# Editing a helical minibinder against a DUF6922 protein

The target was a DUF6922 domain-containing protein from the Patescibacteria group, possibly a single domain of it: MLLLSIPKSTQKIFWSCKPSTLDSQKHKEYIVHQVLQHGDLEDYRWLKEQYSRQEIKDIFISKPRPTYQSQTFNFIKNFLLKISQSLPKERYVKSSL

The starting design was a 90-residue minibinder: MSDEEREFLIRRFQRMSKELFDELEDPFKKSPKLFQELIKLLEEFLEEVLKAADKNDVEGLKNVIKEFEKKLRKIKKKARKFRKKRAKKR

Folding the sequences together gives this model.
């Protein structure tokens, strides 16, 4: 399962590349972050079908991206992934200044 | 038509859910019980939203979101009472 069958509504969150060129292993970090940042609930459900909960958690914890809105970071950490350990919020949340 | 309205309603529920973590962050960090109550509410309504969305039941989605808002107001009220209680103890 190298290429993803990406739902049409999900494809728009991958605006920086052709969705048909996305490989589930090669582009895993990009796919996870794009869905977590911009996806809706159906996109999150699709993401959990592609990767294990632990894989998603490992990427989110070990590979922070300074591109999240604060409320999205809090929602993902506390509800979606249920990460109890402290995370450096400043490494995730957009620098607006 | 129903696809666009369906997507709008799903995103509305999601936006409301995300906003909670900014509005109520402090009381939930200091009360594991309130935090668990919020998480259980969100899990229940996430399931209801996705179920209605899978059926393309736009009226059902509207009703689920209305009920979510109602129960959310109750949790917000509990969170405000909790903050007043802790402030009094200090």
């Amino acid at each position: 399962m190298l290429l993803l069958s990406i739902p049409k509504s999900t494809q728009k969150i991958f605006w920086s590349c052709k969705p048909s060129t996305l490989d589930s292993q090669k582009h895993k970090e990009y796919i996870v972050h794009q869905v977590l940042q911009h996806g809706d609930l159906e996109d999150y459900r699709w993401l959990k079908e592609q990767y294990s909960r632990q894989e998603i958690k490992d990427i989110f914890i070990s590979k922070p991206r300074p591109t999240y809105q604060s409320q999205t970071f809090n929602f993902i950490k506390n509800f979606l992934l249920k990460i109890s350990q402290s995370l450096p919020k400043e490494r995730y949340v957009k620098s607006s200044l | 038509m129903s696809d666009e309205e369906r997507e709008f309603l799903i995103r509305r529920f999601q936006r409301m859910s995300k906003e909670l973590f900014d509005e109520l962050e402090d009381p939930f960090k200091k009360s594991p019980k309130l935090f668990q109550e919020l998480i259980k509410l969100l899990e229940e309504f996430l399931e209801e939203v996705l179920k209605a969305a899978d059926k393309n039941d736009v009226e059902g989605l509207k009703n689920v979101i209305k009920e979510f808002e109602k129960k959310l107001r109750k949790i917000k009220k509990k969170a405000r009472k909790f903050r007043k209680k802790r402030a009094k103890k200090r």

The site spanned two mostly helical stretches of the target, His38 to Lys48 and Gln71 to Lys82. Its hydrophobic residues included Leu41, Phe75 and Phe79, with charged Asp40, Glu42, Arg45 and Lys82 around them. The binder met this surface with helices 1 and 2.

All structures and outcomes here are a model's in silico predictions, not measurements. Each mutant was built on the best design so far and compared with it.

## F13L/F21L/L50E

F13L/F21L/L50E was predicted to bind far more weakly than the start, and the model could not place it reliably. In binder helix 1, Phe13 had touched target Leu41, and Phe21 had covered target Asn74, Phe75, Asn78 and Phe79. Leu50, in helix 2, had rested against target Arg45. Shrinking both rings while adding a charge may have removed too much hydrophobic surface.

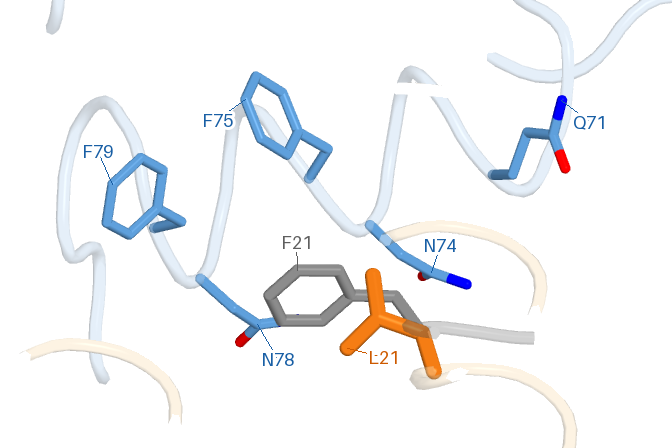
F21L laid onto the earlier pose near target Asn74, Phe75, Asn78 and Phe79, with the old side chain gray, the new one orange and target residues blue. Only one of the repeated predictions is pictured each time, with dashes for its possible hydrogen bonds; the description keeps to bonds found in a majority of the models.

## E43D/N56G

E43D/N56G came out about level in the prediction and was not kept. In binder helix 2, the shorter Asp43 preserved Glu43's salt bridge to target Lys82 but no longer reached target Phe79. Binder loop position 56 had no stable contact before or after. The lost packing apparently mattered little.

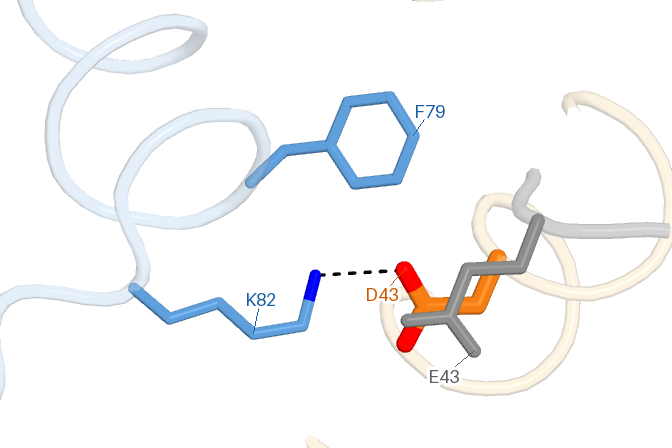
E43D with target Phe79 and Lys82.

## F21L/E43D/L46Y

F21L/E43D/L46Y came out ahead in the prediction and became the best design so far. Binder Leu21 retained only target Phe75, and Asp43 kept the bridge to target Lys82. In helix 2, Tyr46 lay against target Leu41 and Phe79, as leucine had. Binder Gln14 gained packing and a hydrogen bond with target Tyr44, while Lys18 left target Gln71.

Tyrosine's broader ring may have filled the hydrophobic patch better, though its effect was not isolated. F21L was evidently tolerable in this company.

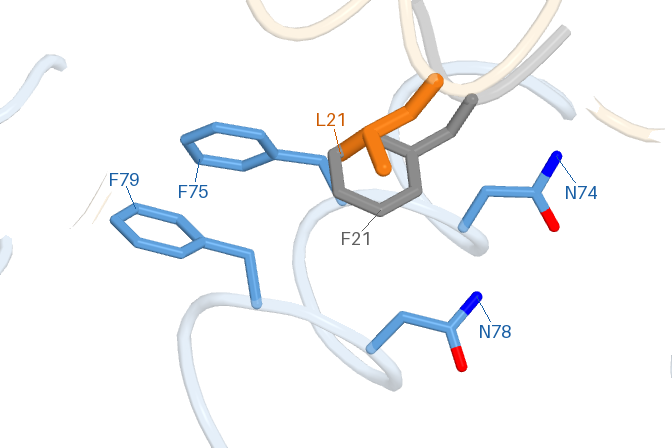
F21L with target Asn74, Phe75, Asn78 and Phe79.

## I10L/F13W

I10L/F13W, both in helix 1, was expected to be a weaker binder. Binder Ile10 had touched target Asp40, Leu41 and Glu42, whereas leucine reached only Glu42. Trp13 added target Phe79 to its Leu41 contact, but binder Leu50 lost target Glu42. Isoleucine's branch near the backbone may have fitted better, with its loss outweighing anything the larger ring offered.

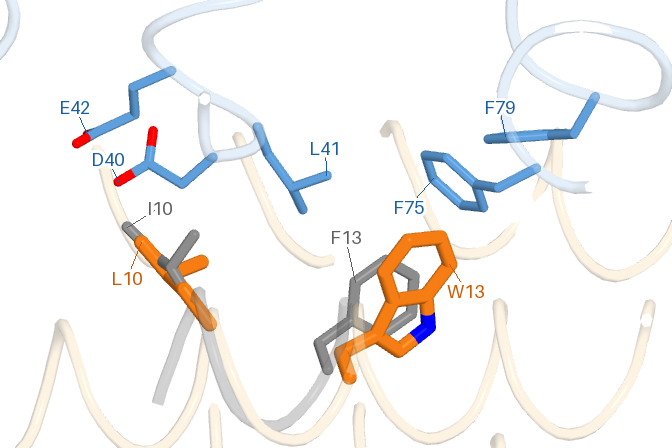
I10L/F13W with target Asp40, Leu41, Glu42, Phe75 and Phe79.

## R11L/L42W

R11L/L42W fell far behind in the prediction, with no dependable binding geometry. Binder Arg11, in helix 1, had lain against target Asp40, although also near the like-charged target Lys12. Binder Leu42, in helix 2, had touched target Phe79. Leucine removed a positive charge beside an acid, and tryptophan may have been too bulky at 42.

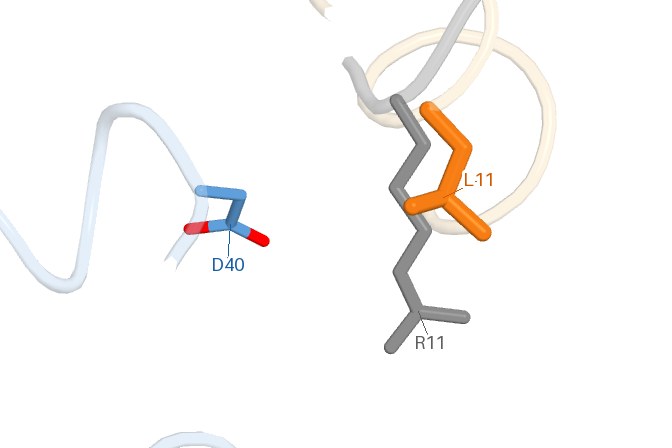
R11L laid onto the earlier pose, with target Asp40.

## Q14E/E19H/L50I

For Q14E/E19H/L50I, predicted binding was much weaker and the pose uncertain. Binder Gln14, in helix 1, had hydrogen-bonded to target Tyr44 and the backbone of Gly39 and Leu41. Glutamate lacks the amide's donor group and would put a negative charge beside target Asp40. Binder Glu19 had only grazed target Gln71, but Leu50 had fitted against target Leu41, Glu42 and Arg45, so its change of shape could also have hurt.

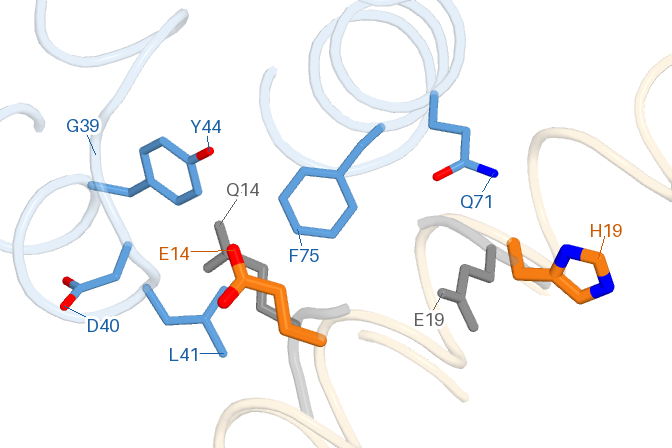
Q14E/E19H with target Gly39, Asp40, Leu41, Tyr44, Gln71 and Phe75.

## F13Q/I39M

F13Q/I39M was expected to be a far weaker binder, and no trustworthy complex emerged. Polar glutamine replaced the binder ring that had met target Leu41. In helix 2, flexible methionine replaced Ile39, which had rested on target Phe79. Losing the ring seemed the harsher change, but the two were not separated.

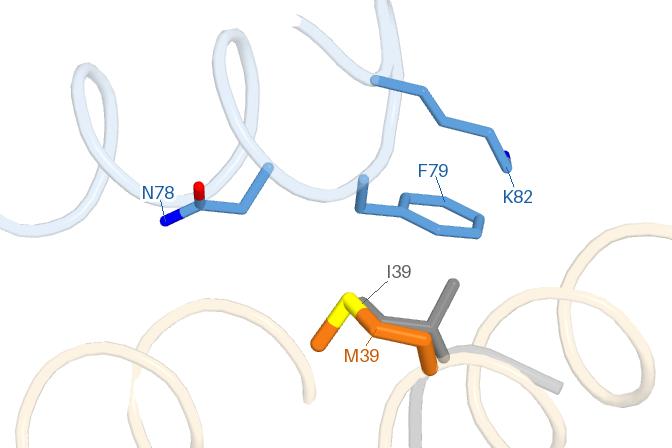
I39M laid onto the earlier pose, with target Asn78, Phe79 and Lys82.

## Q14N/L42I

Q14N/L42I was predicted to bind more weakly. Binder Asn14 kept the hydrogen bond to the backbone of target Gly39 and touched Asp40 and Leu41, but lost the bond to Leu41 and all contact with Tyr44 and Phe75. Binder Ile42 still met target Phe79.

Elsewhere, binder Ile10 lost target Glu42 and Lys18 lost target Thr72, while binder Asp22 and Val49 gained target Asn74 and Leu41, respectively. Asparagine was plausibly too short to span the site.

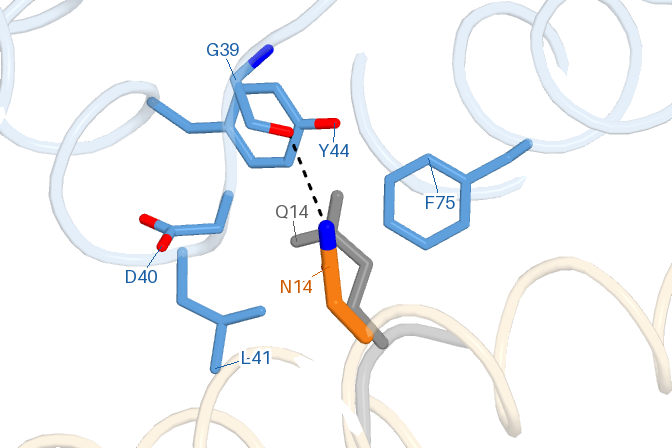
Q14N with target Gly39, Asp40, Leu41, Tyr44 and Phe75.

## R6G/E19L/Y46R

R6G/E19L/Y46R finished far behind in the prediction and could not be positioned with confidence. In binder helix 1, glycine removed Arg6's salt bridge to target Glu42 and may have loosened the helix, while E19L altered a marginal contact with target Gln71. Y46R put a charge where the binder's ring had met target Leu41 and Phe79, probably a poor match for those nonpolar side chains.

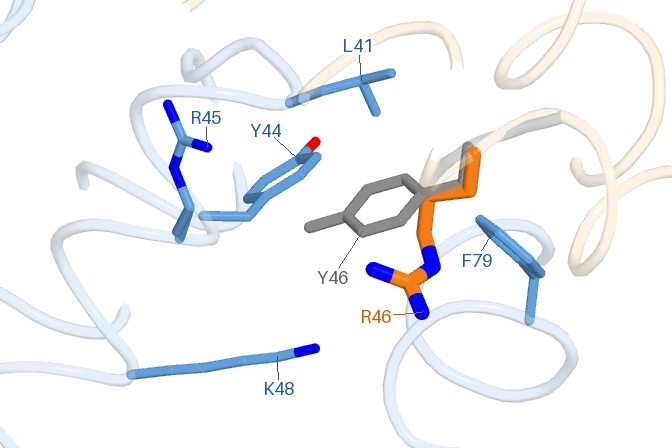
Y46R laid onto the earlier pose, with target Leu41, Tyr44, Arg45, Lys48 and Phe79.

## F13L/D54G

With F13L/D54G, expected binding dropped sharply and the model found no convincing arrangement. Binder Asp54, in helix 2, had formed a salt bridge with target Arg45 while sitting near the like-charged Glu42. Glycine removed attraction and repulsion together. The loss of the binder's Phe13 ring beside target Leu41 again accompanied a large setback.

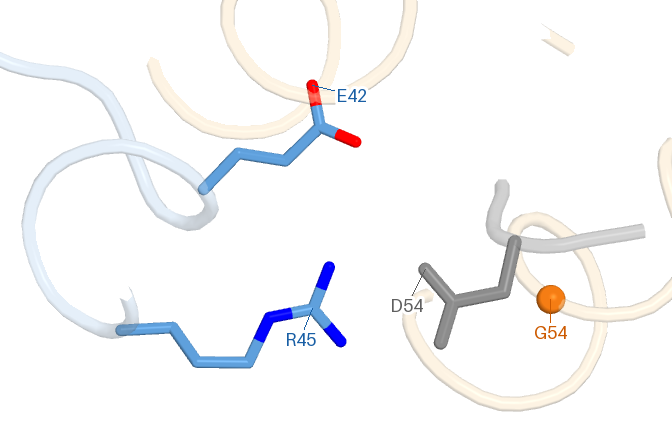
D54G laid onto the earlier pose, with target Glu42 and Arg45.

## L42E/D54E

L42E/D54E, both in helix 2, was predicted to bind far more weakly, with its placement unresolved. Binder Glu42 would bring a carboxylate against target Phe79, where shedding water is likely to be costly. D54E kept the charge that had paired with target Arg45 but lengthened the side chain near target Glu42. The first edit seemed the likelier cause.

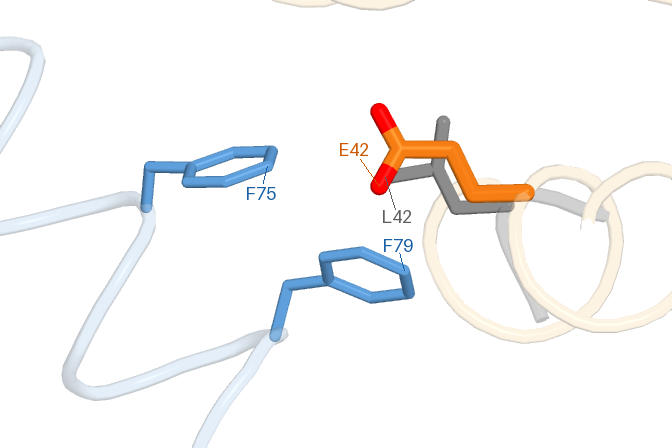
L42E laid onto the earlier pose, with target Phe75 and Phe79.

## E25R/L50K

E25R/L50K came out far behind in the prediction, without a reliable pose. Binder Glu25, in a loop, had only brushed target Asn74 and Lys89. Lys50 would place a positive charge near target Leu41 and Arg45. Glutamate, isoleucine and lysine at binder position 50 had now all appeared in much weaker predictions, suggesting that leucine's shape and nonpolar character both mattered, although none was tried alone.

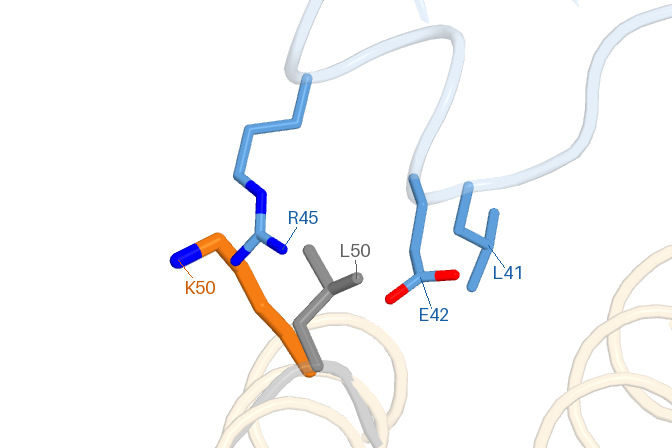
L50K laid onto the earlier pose, with target Leu41, Glu42 and Arg45.

## F35L/K76L

F35L/K76L was expected to be a weaker binder. In binder helix 2, Phe35 had reached target Asn78, but leucine made no lasting contact. Position 76, in helix 3, stayed off the interface. Binder Gln14 lost its hydrogen bond to target Tyr44, while Asp22 gained one to target Asn74. The ring at 35 may have helped secure this edge of the site.

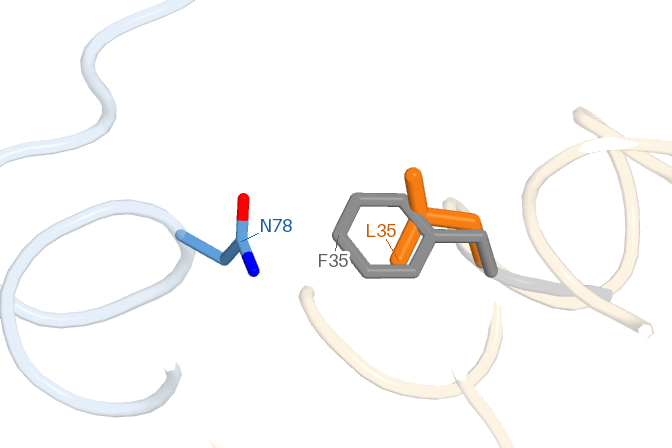
F35L with target Asn78.

## F13L/K18P/D22Y

Predicted binding was far weaker for F13L/K18P/D22Y, all in helix 1, and the complex was poorly defined. Binder Lys18 had hydrogen-bonded to target Thr72 and lain against Phe75, and binder Asp22 had touched target Gln71. Proline would remove that bond and probably distort the helix. With Phe13 also shrunk and a bulky tyrosine added, several causes were possible.

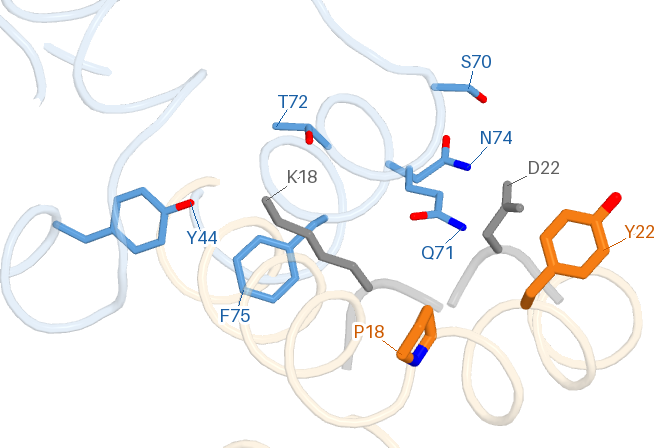
K18P/D22Y laid onto the earlier pose, with target Tyr44, Ser70, Gln71, Thr72, Asn74 and Phe75.

## L38A/R86I

L38A/R86I was predicted to bind more tightly and became the best design so far. Neither binder position, 38 in helix 2 or 86 in helix 3, touched the target consistently before or after. The contacts therefore did not explain the gain, though a change in how the binder's helices packed together was conceivable.

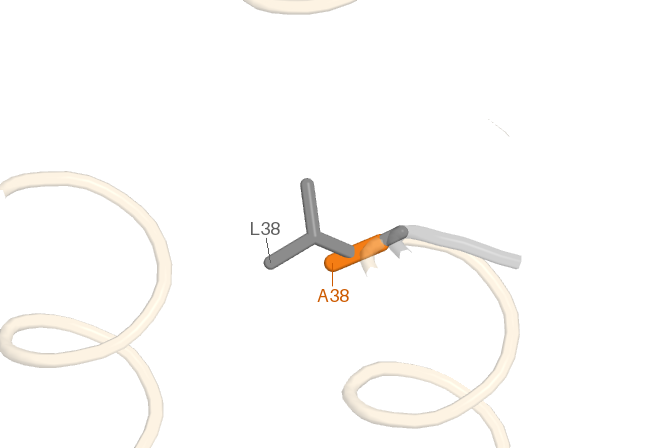
L38A, with no target residue close enough to be drawn.

## F13W/Q14L

F13W/Q14L was expected to be a stronger binder, and both helix 1 edits were carried forward. Binder Trp13 spanned target Leu41 and Phe79. Leu14 gave up glutamine's hydrogen bonds and its contact with target Tyr44, and lay against target Asp40, Leu41 and Phe75. Binder Tyr46 also gained target Leu80, and Val49 gained target Leu41.

A more continuous hydrophobic surface apparently repaid the lost bonds, something the charged Glu14 and short, polar Asn14 could not offer. F13W had come out behind when paired with I10L, so its value here could not be separated from its partner's.

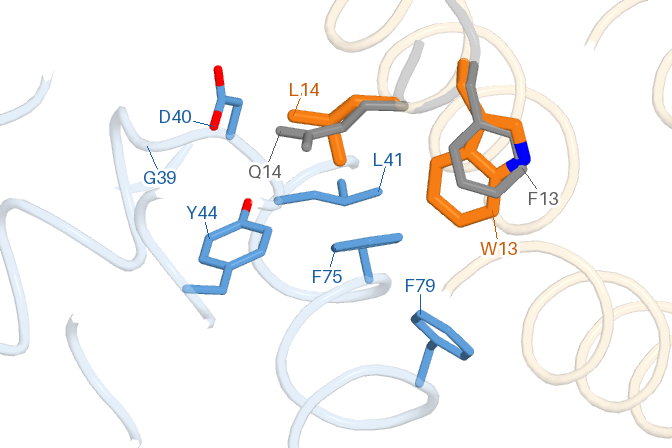
F13W/Q14L with target Gly39, Asp40, Leu41, Tyr44, Phe75 and Phe79.

## E5L/K33E/R80E

E5L/K33E/R80E came out far behind in the prediction, and the model could not settle on a bound position. These binder residues, in helices 1, 2 and 3 respectively, had made no regular target contact, so the interface gave no explanation. The two charge reversals may have disturbed the fold or made the binder less attractive to the target's acidic residues.

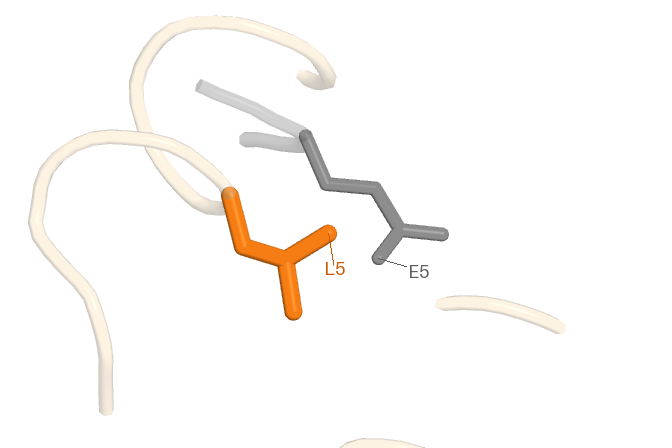
E5L, with no target residue close enough to be drawn.

## The final design and what the target wants

The best design overall carried F13W/Q14L/F21L/L38A/E43D/L46Y/R86I. It was predicted to bind far more tightly than the start, with a confidently modelled interface.

Its sequence was: MSDEEREFLIRRWLRMSKELLDELEDPFKKSPKLFQEAIKLLDEFYEEVLKAADKNDVEGLKNVIKEFEKKLRKIKKKARKFRKKIAKKR

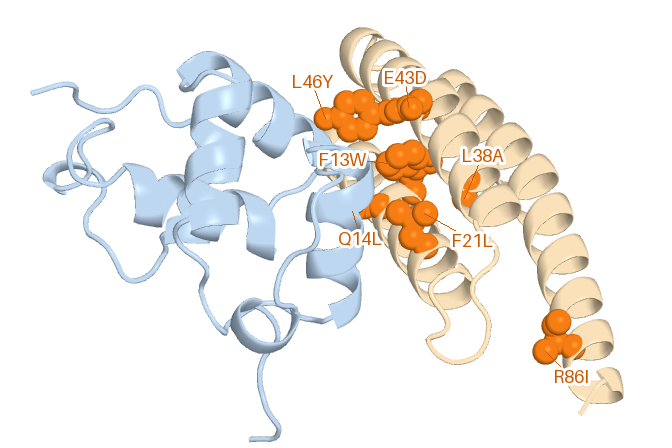
The whole final complex, with the target pale blue, the binder pale orange and side chains that differ from the start as orange spheres.

The predictions favored hydrophobic coverage of target Leu41, Phe75 and Phe79. On the binder, that meant aromatic rings at 13 and 46, isoleucine at 10 and 39, and leucine at 14, 42 and 50. Leucine sufficed at 21, while phenylalanine at 35 reached target Asn78.

Around this core, the favored design kept salt bridges from binder Arg6, Asp43 and Asp54 to target Glu42, Lys82 and Arg45, respectively. Binder Arg11 hydrogen-bonded to the backbone of target His38, Lys18 to target Thr72, and Glu25 and the Leu21 backbone to target Asn74.

The predictions disfavored mutants that lost the ring at binder position 13, put charge at 14, 42, 46 or 50, or brought proline or glycine into the contacting helices. Even conservative swaps at 10, 42 and 50 appeared in weaker predictions, and edits away from the interface shifted the outcome in both directions. Because the edits always came in groups, each single-position preference remained an inference.